# Fitting an antibody to a bacterial nucleotidyltransferase

A leucine at the start of a helix marks this site on a bacterial nucleotidyltransferase, and side chains from both halves of an antibody Fv gather around it. Nothing here is measured: every structure and every effect on binding is a computed prediction.

Target: MKRIHVTSREEVLRILGAALPELRERYGVRRLALYGSFAHGQPGPESDVDLLVELERPLGLVFVDLVYDLERKLGRKVELLTFDTLKFNQEHPRYQEIALNIQRTLTNVETPTR

Starting design: VH: QVQLQESGPGLVAPSQSLSITCTVSGFDLFIGGVNWVRQPPGKGLEWLGMIFMAGNTLYNSALKSRLSISKDNSKSQVFLKMNSLHTDDTARYYCARFLSYEDDYWGQGTTLTVSS VL: DIVLTQSPASLSASVGETVTITCRASGNIDDRLAWYQQKQGKSPQLLVYYADDLADGVPSRFSGSGSGTQYSLKINSLQPDDFGSYYCQHFGSNYITFGGGTKLEIK

In silico complex, binder last:
Amino acid sequence: MKRIHVTSREEVLRILGAALPELRERYGVRRLALYGSFAHGQPGPESDVDLLVELERPLGLVFVDLVYDLERKLGRKVELLTFDTLKFNQEHPRYQEIALNIQRTLTNVETPTR
Amino acid sequence: QVQLQESGPGLVAPSQSLSITCTVSGFDLFIGGVNWVRQPPGKGLEWLGMIFMAGNTLYNSALKSRLSISKDNSKSQVFLKMNSLHTDDTARYYCARFLSYEDDYWGQGTTLTVSS
Amino acid sequence: DIVLTQSPASLSASVGETVTITCRASGNIDDRLAWYQQKQGKSPQLLVYYADDLADGVPSRFSGSGSGTQYSLKINSLQPDDFGSYYCQHFGSNYITFGGGTKLEIK
């Protein structure tokens, strides 16, 4: 097993893009997107990878399995937020600015073309 | 900094209800959920239930009929309510953040004594 | 629901010794097991997650191992600060459960 430790936005997008079919099958991942320091291209040596996910179904406690799988694939801690939580928060005055900032800076993870 | 702090009544009579508040700081309840765990004196840890970021809940099946967990995101507070208290509900009650397998933020706990 | 059985219930050891605590699950849990340390009067602290991954800041003299239904926490070269209680924990699909605990006492 290779020891992976991502250091760039491009590395994150490549690894997660290749993983999307597995993540969809196992967890019902419909969409995955990157935000935060990795999306801006300025990750520090200890930066977490900040991700948004859209799920076909609620995962309950299986959500922690998804986080763990993502962390193993990337070699970094992952902070995982759902698109539904983001949409709910953008209507709340306290969190509206945070939600809009995340939305402006999102980078969608794409499946590789062939 | 992530912190959680429990506050509760300390002493309650049997058959009455318990309400304990978990106040969180350093993260938003829209982003992270909360577990409740208790520990009777000299005994082990017992999971009571949790509330997820979206507000849905899970409960320990043995206690489900007496438990209710709710939150107020704007006040950064999570509430544990337990009805029909017995003396064996005497314990230290903890809240702890839920985000991932690696999550390790616990409150200091608050002691509840159920006694006549 | 899965039941976790820890052994031993209590253990005495000296500084510098190596100890092993075990946790048996009533069915296969696929490495969904954590280990917590709780010092007297303190909140639990995570040591190991997902059977063998060390939590941040935990000394490498702690290690987790096992698979299926049998799991262990090993503590090499015990330090004075290691004495206290140890719990295994499992995340099921819709519940969390703890083992009964192991009390590790000095000598």
């Amino acid at each position: 097993m290779k020891r992976i430790h991502v250091t760039s936005r491009e590395e994150v997008l490549r690894i997660l893009g290749a993983a999307l079919p597995e993540l969809r099958e196992r967890y019902g991942v419909r969409r995955l997107a990157l935000y935060g320091s990795f999306a801006h291209g300025q990750p520090g040596p200890e930066s977490d990878v900040d991700l948004l996910v859209e799920l076909e179904r609620p995962l309950g406690l299986v959500f922690v399995d998804l986080v763990y799988d993502l962390e193993r694939k990337l070699g970094r801690k992952v902070e995982l937020l759902t698109f539904d939580t983001l949409k709910f928060n953008q209507e709340h005055p306290r969190y509206q600015e945070i939600a809009l900032n995340i939305q402006r800076t999102l980078t969608n993870v794409e499946t590789p073309t062939r | 900094q992530v912190q959680l702090q429990e506050s509760g009544p300390g002493l309650v009579a049997p058959s009455q209800s318990l309400s304990i508040t978990c106040t969180v700081s350093g993260f938003d309840l829209f982003i992270g959920g909360v577990n409740w765990v208790r520990q009777p004196p000299g005994k082990g840890l017992e999971w009571l239930g949790m509330i997820f970021m979206a507000g849905n809940t899970l409960y320990n099946s043995a206690l489900k009929s007496r438990l209710s967990i709710s939150k107020d995101n704007s006040k950064s507070q999570v509430f544990l309510k337990m009805n029909s208290l017995h003396t064996d509900d005497t314990a230290r009650y903890y809240c702890a953040r839920f985000l991932s397998y690696e999550d390790d933020y616990w409150g200091q706990g608050t002691t509840l004594t159920v006694s006549s | 629901d899965i039941v976790l059985t820890q052994s031993p219930a209590s253990l005495s050891a000296s500084v510098g010794e190596t100890v092993t605590i075990t946790c048996r699950a009533s069915g296969n849990i696929d490495d969904r097991l954590a280990w917590y340390q709780q010092k007297q009067g303190k909140s639990p602290q995570l040591l190991v997650y997902y059977a063998d991954d060390l939590a941040d800041g935990v000394p490498s003299r702690f290690s987790g191992s096992g698979s299926g239904t049998q799991y262990s926490l090993k503590i090499n070269s015990l330090q004075p600060d290691d004495f206290g209680s140890y719990y295994c924990q499992h995340f099921g699909s819709n519940y969390i459960t703890f083992g009964g605990g192991t009390k590790l006492e000095i000598k």

H: and L: mark the antibody's heavy and light chains, and residues without a prefix belong to the target. Numbering runs sequentially along each chain rather than following an antibody scheme. Each round makes its swaps on the running best.

## The rim near Tyr95 and the patch around Leu61

Q: Round 1 changes H:phenylalanine 30 to isoleucine and L:tyrosine 50 to glutamine. H:Phe30 rests against Asn89 and Tyr95, and L:Tyr50 against Tyr68. What's the likely effect?

A: Likely a large loss in binding. Both replacements keep those neighbours, but H:Asp28 loses its salt bridge to Arg94 and H:Phe98 leaves Leu61 and Val64. Flat rings may cover these surfaces better, though neither swap can be blamed alone.

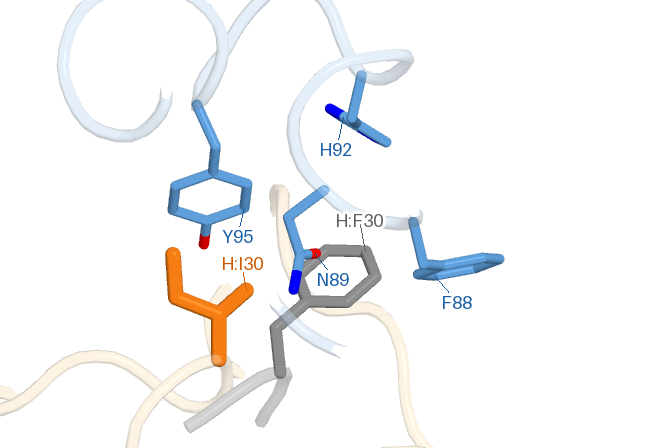
H:phenylalanine 30 (gray) to isoleucine (orange), with the target's Phe88, Asn89, His92 and Tyr95 in blue. The close-ups each come from a single predicted structure, whose polar contacts are dashed; the text goes by what most predictions agree on, which may be fewer bonds.

Q: Round 2 changes H:phenylalanine 30 to tryptophan, beside Asn89 and Tyr95, and L:serine 93 to threonine, where the serine grazes Leu61 and Val62. Please excuse the basic question, but what happens to affinity?

A: Predicted affinity stays about the same, and neither swap is kept. H:Trp30 additionally reaches Leu81, Thr85, Leu86 and Ile98, while L:Thr93 remains peripheral. A larger ring seems to fit without adding any benefit.

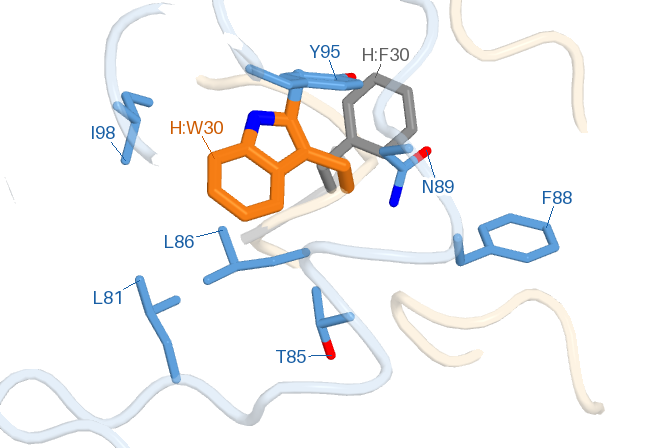
H:phenylalanine 30 to tryptophan, with Leu81, Thr85, Asn89, Tyr95 and Ile98.

Q: Round 3 changes H:leucine 58 to aspartate and L:aspartate 56 to isoleucine. The leucine touches Leu61, and L:Asp56 forms a salt bridge with Lys77. Does this bring stronger binding than the running best?

A: No, predicted binding weakens. Neither new residue holds a steady contact, and H:Phe98 and H:Tyr101 both leave Val64. Giving up a hydrophobic contact, a charge pair or both probably explains the loss.

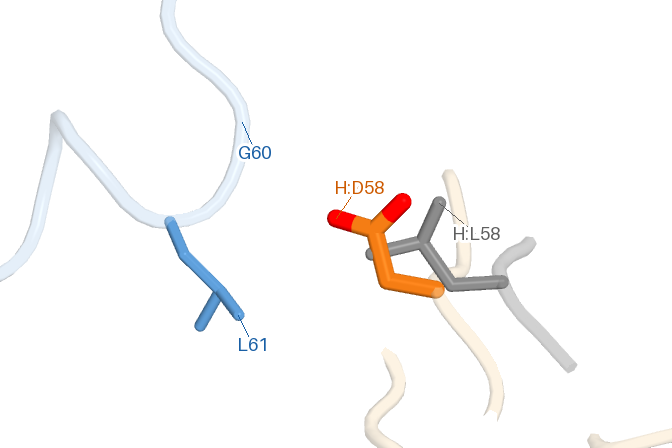
H:leucine 58 to aspartate, with Gly60 and Leu61.

## The strand at Glu79 and the helix at Tyr68

Q: Round 4 changes H:isoleucine 31 to lysine and H:glycine 32 to alanine, both in CDR-H1. The isoleucine leans on Leu81, and the glycine has no steady partner. What's the likely effect?

A: Likely a gain in binding, and both swaps enter the running best. H:Lys31 forms a salt bridge with Glu79, while H:Ala32 stays off the target. Elsewhere, H:Met53 reaches Leu81 and Thr85, L:Tyr50 replaces H:Tyr101 in hydrogen bonding to Asp65, and H:Asp28 releases Arg94. The new charge pair is a plausible cause, though alanine could also stiffen the loop.

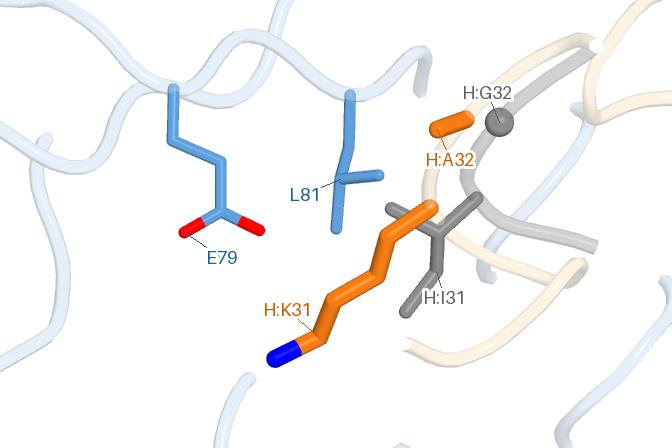
H:isoleucine 31 to lysine and H:glycine 32 to alanine, with Glu79 and Leu81.

Q: Round 5 changes H:methionine 53 to tryptophan, H:tyrosine 101 to histidine, L:tyrosine 50 to leucine and L:aspartate 53 to tyrosine. H:Met53 touches Leu81 and Thr85, and H:Tyr101 touches Val67 and Glu71. L:Tyr50 lies against Val64 and Tyr68 and hydrogen bonds to Asp65, as L:Asp53 does to Tyr68. What does all this do to affinity?

A: It is predicted to reduce it sharply. H:Trp53 meets Phe63 and Thr85, and H:His101 hydrogen bonds to Glu71, but L:Leu50 keeps only Tyr68 and L:Tyr53 disengages. The lost light-chain hydrogen bonds may contribute, although four simultaneous swaps obscure the cause.

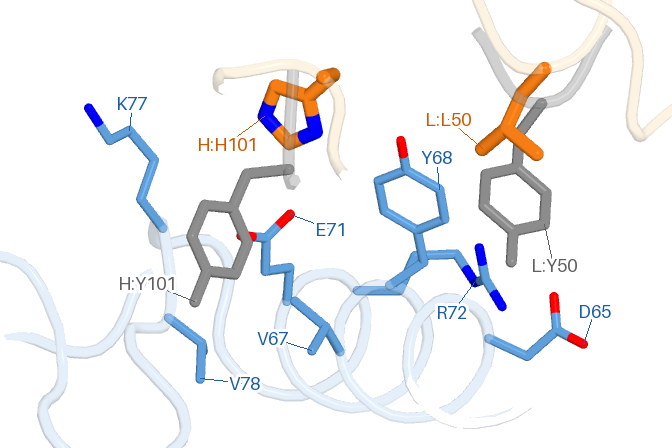
H:tyrosine 101 to histidine and L:tyrosine 50 to leucine, with Asp65, Val67, Tyr68 and Glu71.

Q: Round 6 changes H:leucine 58 to threonine and L:tyrosine 50 to arginine. The leucine covers Leu61, and the tyrosine engages Val64, Asp65 and Tyr68. Does stronger binding result?

A: No, modelled binding weakens greatly. H:Thr58 loses Leu61, and L:Asp53 loses its hydrogen bond to Tyr68. L:Arg50 still touches Tyr68 but sits near Arg72, so repulsion between positive charges may compound the lost packing.

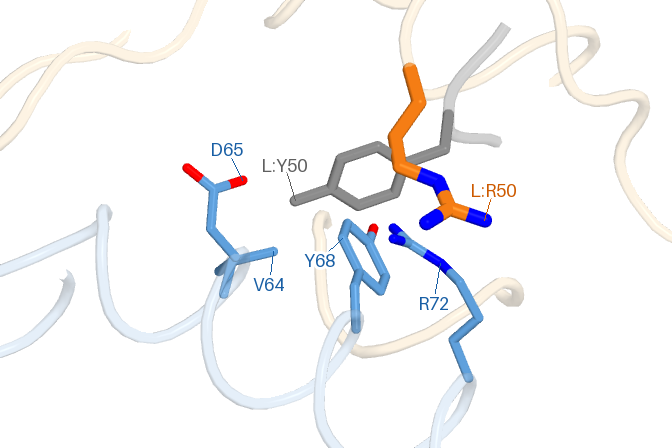
L:tyrosine 50 to arginine, with Val64, Asp65, Tyr68 and Arg72.

## The face from Gly60 to Asp65

Q: Round 7 changes H:phenylalanine 52 to tryptophan and L:serine 93 to asparagine. The ring covers Gly60 and Leu61, and the serine now shares a backbone hydrogen bond with Leu61. What's the likely effect?

A: Likely no real change, so the running best stands. Both keep their contacts, with H:Trp52 adding Phe63 and L:Asn93 adding Val62, while H:Met53 loses Leu81. A bond between backbones can survive a side-chain swap, which may explain the tolerance at L:Ser93.

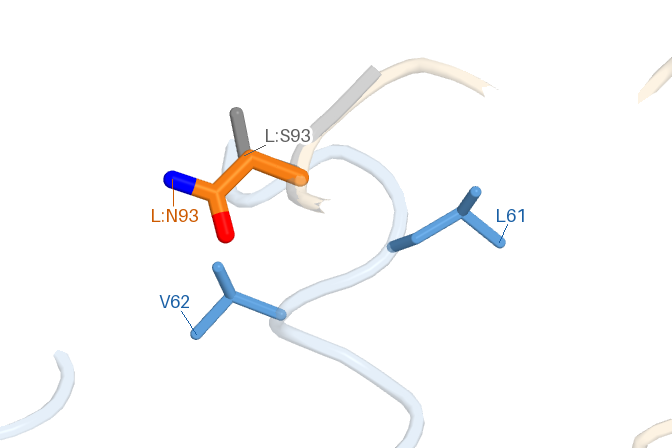
L:serine 93 to asparagine, with Leu61 and Val62.

Q: Round 8 changes H:alanine 54 to serine and L:tyrosine 50 to phenylalanine. The alanine brushes Thr85, and the tyrosine hydrogen bonds to Asp65 while touching Val64 and Tyr68. A basic question, perhaps, but how does affinity respond?

A: Predicted affinity falls. L:Phe50 keeps Val64 and Tyr68 but has no hydroxyl to offer Asp65, and H:Ser54 makes no steady contact. The hydroxyl may be useful in this design, though the serine could share the blame.

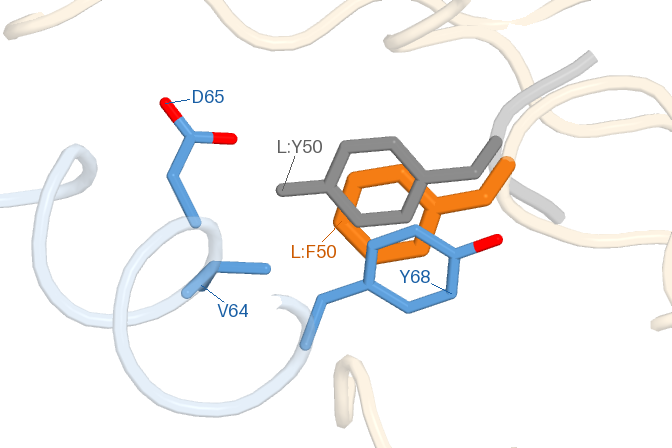
L:tyrosine 50 to phenylalanine, with Val64, Asp65 and Tyr68.

Q: Round 9 changes H:valine 34 to isoleucine and L:serine 93 to aspartate. The valine has no steady target contact, and the serine has its backbone bond to Leu61. Does this bind more strongly than the running best?

A: Yes, stronger binding is predicted, and both swaps carry forward. L:Asp93 keeps the backbone bond and settles against Val62, while H:Ile34 stays off the target. Asparagine makes the same contacts in round 7 without a gain, so contacts alone don't explain this one.

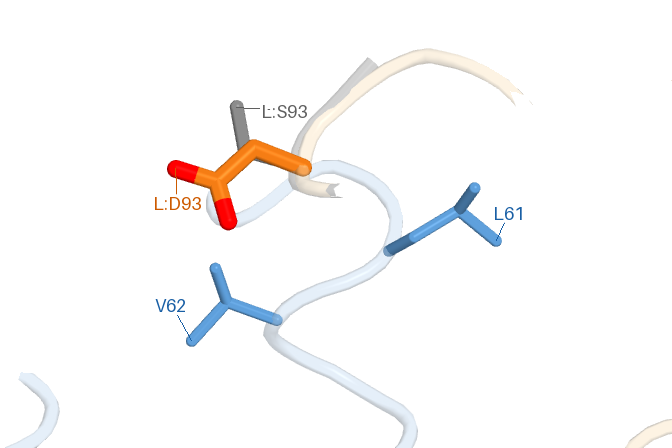
L:serine 93 to aspartate, with Leu61 and Val62.

Q: Round 10 changes H:glutamate 102 to tyrosine and L:phenylalanine 91 to lysine. The glutamate sits near the similarly charged Glu71, and the phenylalanine presses on Leu61, Val64 and Asp65. What's the likely effect?

A: Likely a large loss in binding. H:Tyr102 removes the charge conflict but finds no partner, L:Lys91 only skims Leu61 and Val64, and H:Asp103 loses a salt bridge to Lys77. A charged side chain is probably a poor substitute for a ring on this hydrophobic patch.

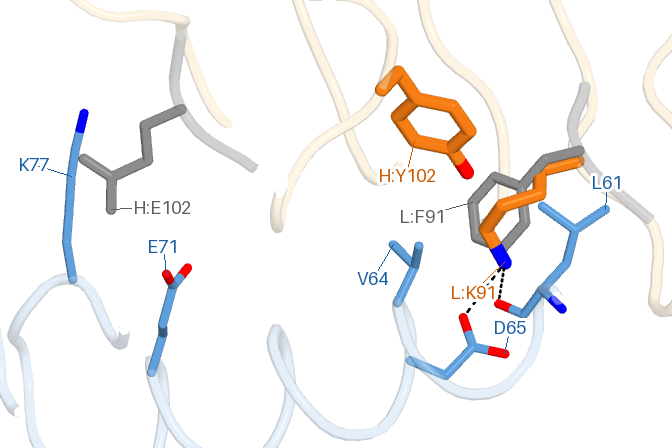
L:phenylalanine 91 to lysine and H:glutamate 102 to tyrosine, with Leu61, Val64, Asp65, Glu71 and Lys77.

Q: Round 11 changes H:alanine 54 to phenylalanine and L:tyrosine 50 to tryptophan. The alanine just reaches Thr85, and the tyrosine contacts Val64, Asp65 and Tyr68. What does the added bulk do to affinity?

A: It is expected to reduce it steeply. H:Phe54 finds Phe63 and Thr82, but L:Trp50 retains only Tyr68. H:Asn73 also slips off Tyr95, and L:Phe91 off Asp65, suggesting that one or both larger residues disturb the surrounding fit.

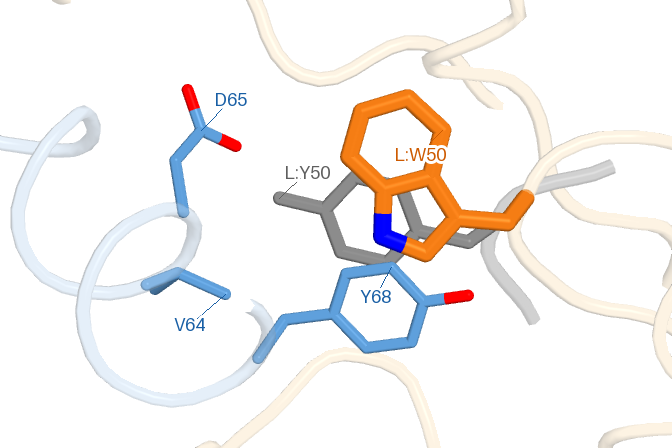
L:tyrosine 50 to tryptophan, with Val64, Asp65 and Tyr68.

## The surface around Thr85

Q: Round 12 changes H:phenylalanine 30 to asparagine and L:aspartate 53 to serine. The ring lies against Thr85, Asn89 and Tyr95, and the aspartate hydrogen bonds to Tyr68. Does binding strengthen?

A: No, predicted binding is far weaker. The antibody cannot be placed reliably on the target, so its new contacts are unknown. Together with rounds 1 and 2, this suggests that the H:Phe30 position prefers an aromatic residue, though no round tests it alone.

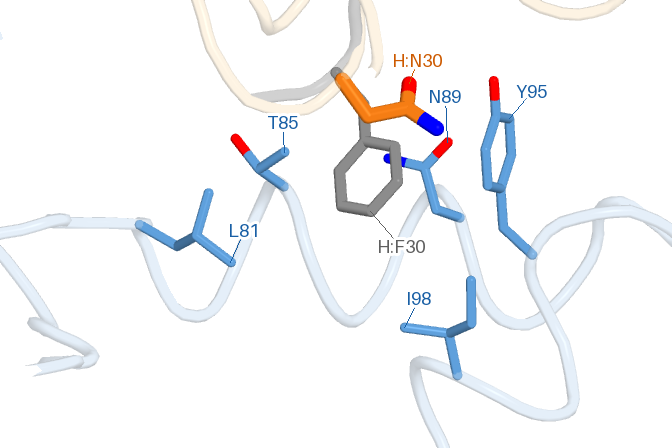
H:phenylalanine 30 to asparagine, with the variant overlaid on the earlier pose beside Thr85, Asn89 and Tyr95.

Q: Round 13 changes H:methionine 53 to glutamine and H:glutamate 102 to serine. The methionine touches Leu81 and Thr85, and the glutamate lies near Glu71. What's the likely effect?

A: Likely no real change, and the pair is set aside. H:Gln53 touches only Thr85, H:Ser102 has no steady partner, and H:Ser74 loses a backbone hydrogen bond to Arg94. Any relief from charge repulsion may be offset by the lost contacts.

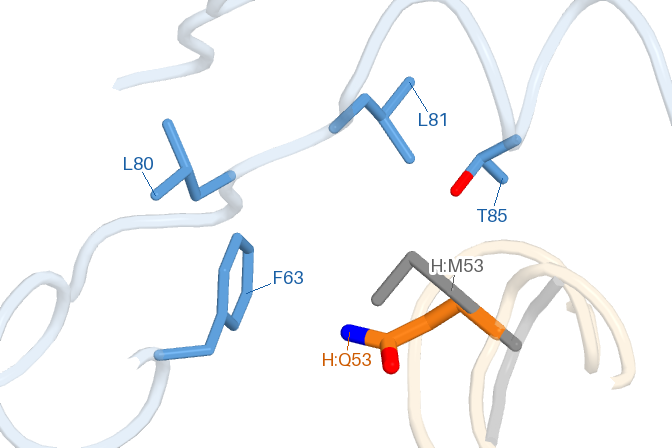
H:methionine 53 to glutamine, with Phe63, Leu80, Leu81 and Thr85.

Q: Round 14 changes H:aspartate 28 to leucine, H:methionine 53 to glutamine, H:asparagine 56 to glutamate and H:glutamate 102 to serine. Beforehand, H:Asp28 is again paired with Arg94, H:Met53 touches Leu81 and Thr85, H:Asn56 has no steady partner, and H:Glu102 is near Glu71. What does this do to affinity?

A: It raises predicted affinity, and all four swaps are kept. H:Gln53 now hydrogen bonds to Thr85 and the backbone of Leu80 and Thr82, while resting on Leu81 and Thr85. H:Leu28 grazes Tyr95 and Ile98, H:Ser102 grazes Lys77, and H:Glu56 stays unengaged. Glutamine's amide can both donate and accept hydrogen bonds, which suits exposed backbone. Given round 13, however, the gain seems to need H:Leu28, H:Glu56 or both, perhaps to help position that amide.

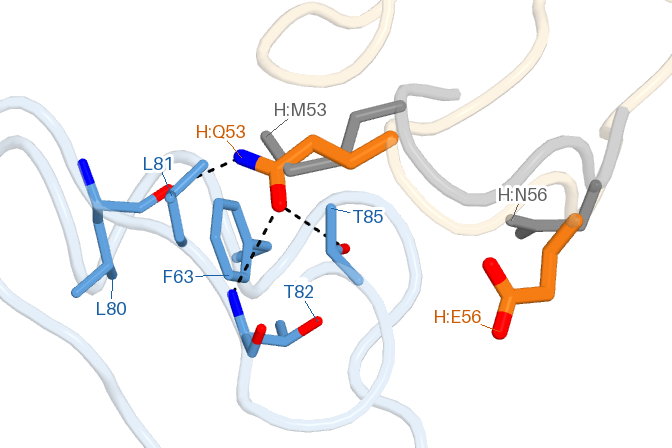
H:methionine 53 to glutamine and H:asparagine 56 to glutamate, with Phe63, Leu80, Leu81, Thr82 and Thr85.

## Along the helix to Lys77

Q: Round 15 changes H:phenylalanine 52 to histidine, H:leucine 99 to valine, L:tyrosine 50 to valine and L:aspartate 53 to methionine. H:Phe52 covers Gly60 and Leu61, and H:Leu99 brushes Val64. L:Tyr50 and L:Asp53 both touch Tyr68, and hydrogen bond to Asp65 and Tyr68 respectively. Does stronger binding result?

A: No, computed binding weakens. H:His52 only skims Gly60, and H:Val99 only skims Val67. L:Val50 keeps Tyr68 but loses Asp65, L:Met53 disengages, and L:Asp56 releases Lys77. Thinner cover over Leu61 is one plausible cause among several.

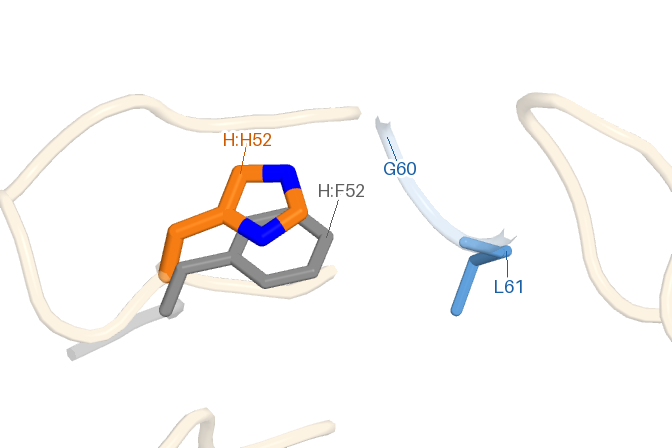
H:phenylalanine 52 to histidine, with Gly60 and Leu61.

Q: Round 16 changes L:tyrosine 50 to lysine and L:aspartate 53 to alanine, replacing the residues that hydrogen bond to Asp65 and Tyr68. What's the likely effect?

A: Likely no real change, so the running best stays. L:Lys50 lies against Tyr68, L:Ala53 makes no steady contact, and both hydrogen bonds vanish, so they appear dispensable here. New packing may compensate: H:Phe30 on Leu81, H:Leu99 on Val64 and H:Tyr101 on Lys77. The contacts don't settle why this replacement of L:Tyr50 is tolerated, and the earlier losses may owe much to their companion swaps.

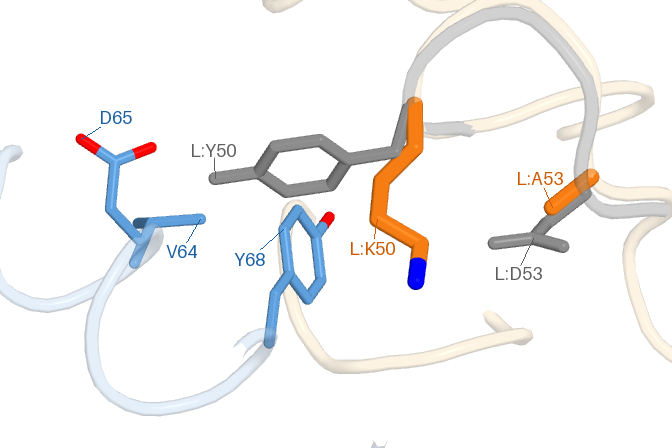
L:tyrosine 50 to lysine and L:aspartate 53 to alanine, with Val64, Asp65 and Tyr68.

Q: Round 17 changes H:serine 102 to aspartate and H:aspartate 103 to tryptophan, both in CDR-H3. The serine grazes Lys77, and H:Asp103 forms a salt bridge with it. Forgive the simple question, but what happens to affinity?

A: Predicted affinity hardly moves, and neither swap is kept. H:Asp102 only brushes Lys77, and H:Trp103 has no steady partner. H:Ser100 gains Val67 and H:Tyr101 hydrogen bonds to Glu71, which may balance the missing salt bridge.

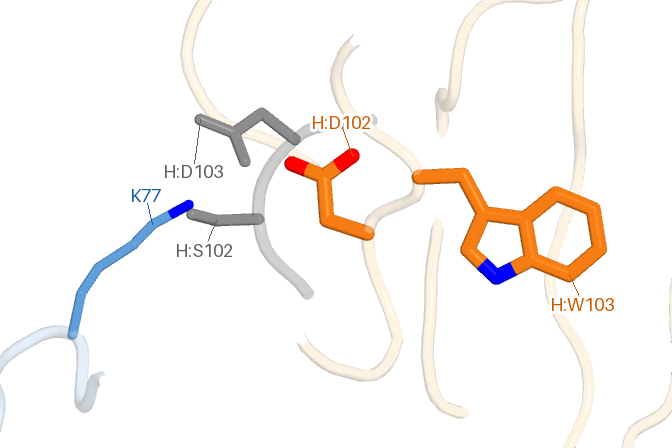
H:serine 102 to aspartate and H:aspartate 103 to tryptophan beside Lys77, with the old binder overlaid on the new pose.

## The whole interface

The best design comes from round 14 and is predicted to bind far better than the start. It carries H:Lys31 and H:Ala32 from round 4, H:Ile34 and L:Asp93 from round 9, and H:Leu28, H:Gln53, H:Glu56 and H:Ser102 from round 14.

Final design: VH: QVQLQESGPGLVAPSQSLSITCTVSGFLLFKAGINWVRQPPGKGLEWLGMIFQAGETLYNSALKSRLSISKDNSKSQVFLKMNSLHTDDTARYYCARFLSYSDDYWGQGTTLTVSS VL: DIVLTQSPASLSASVGETVTITCRASGNIDDRLAWYQQKQGKSPQLLVYYADDLADGVPSRFSGSGSGTQYSLKINSLQPDDFGSYYCQHFGDNYITFGGGTKLEIK

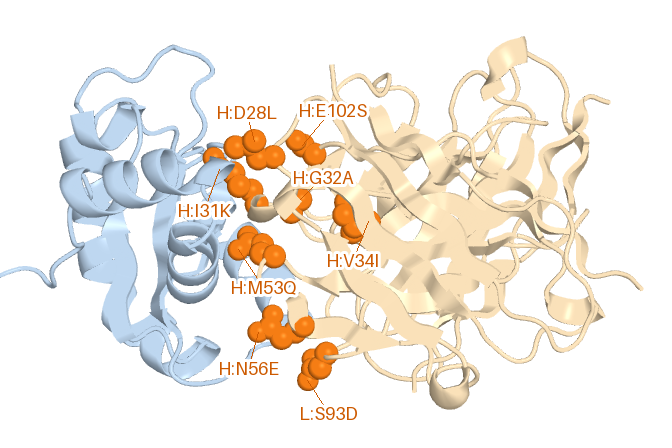
The whole final complex, with the target pale blue, the binder pale orange and side chains that differ from the start as orange spheres.

The predictions favor hydrophobic cover for Leu61, supplied by H:Met50, H:Phe52, H:Leu58, L:Phe91 and L:Ile96, and an aromatic residue such as H:Phe30 against Asn89 and Tyr95. Along the strand, they favor a positive H:Lys31 opposite Glu79 and, with its accompanying swaps, the amide of H:Gln53 against the backbone. Around the helix, the best design pairs L:Arg32 with Asp65 and offers Lys77 the acids L:Asp56 and H:Asp103, the latter apparently replaceable. L:Tyr50 is the safest choice beside Asp65 and Tyr68, although lysine is tolerated there alongside L:Ala53.

Because swaps always come in groups, what to avoid is an inference. The predictions disfavor polar or charged replacements in the hydrophobic cover of Leu61, removing the ring of H:Phe30, placing arginine near Arg72, and adding bulk merely to touch more of the target.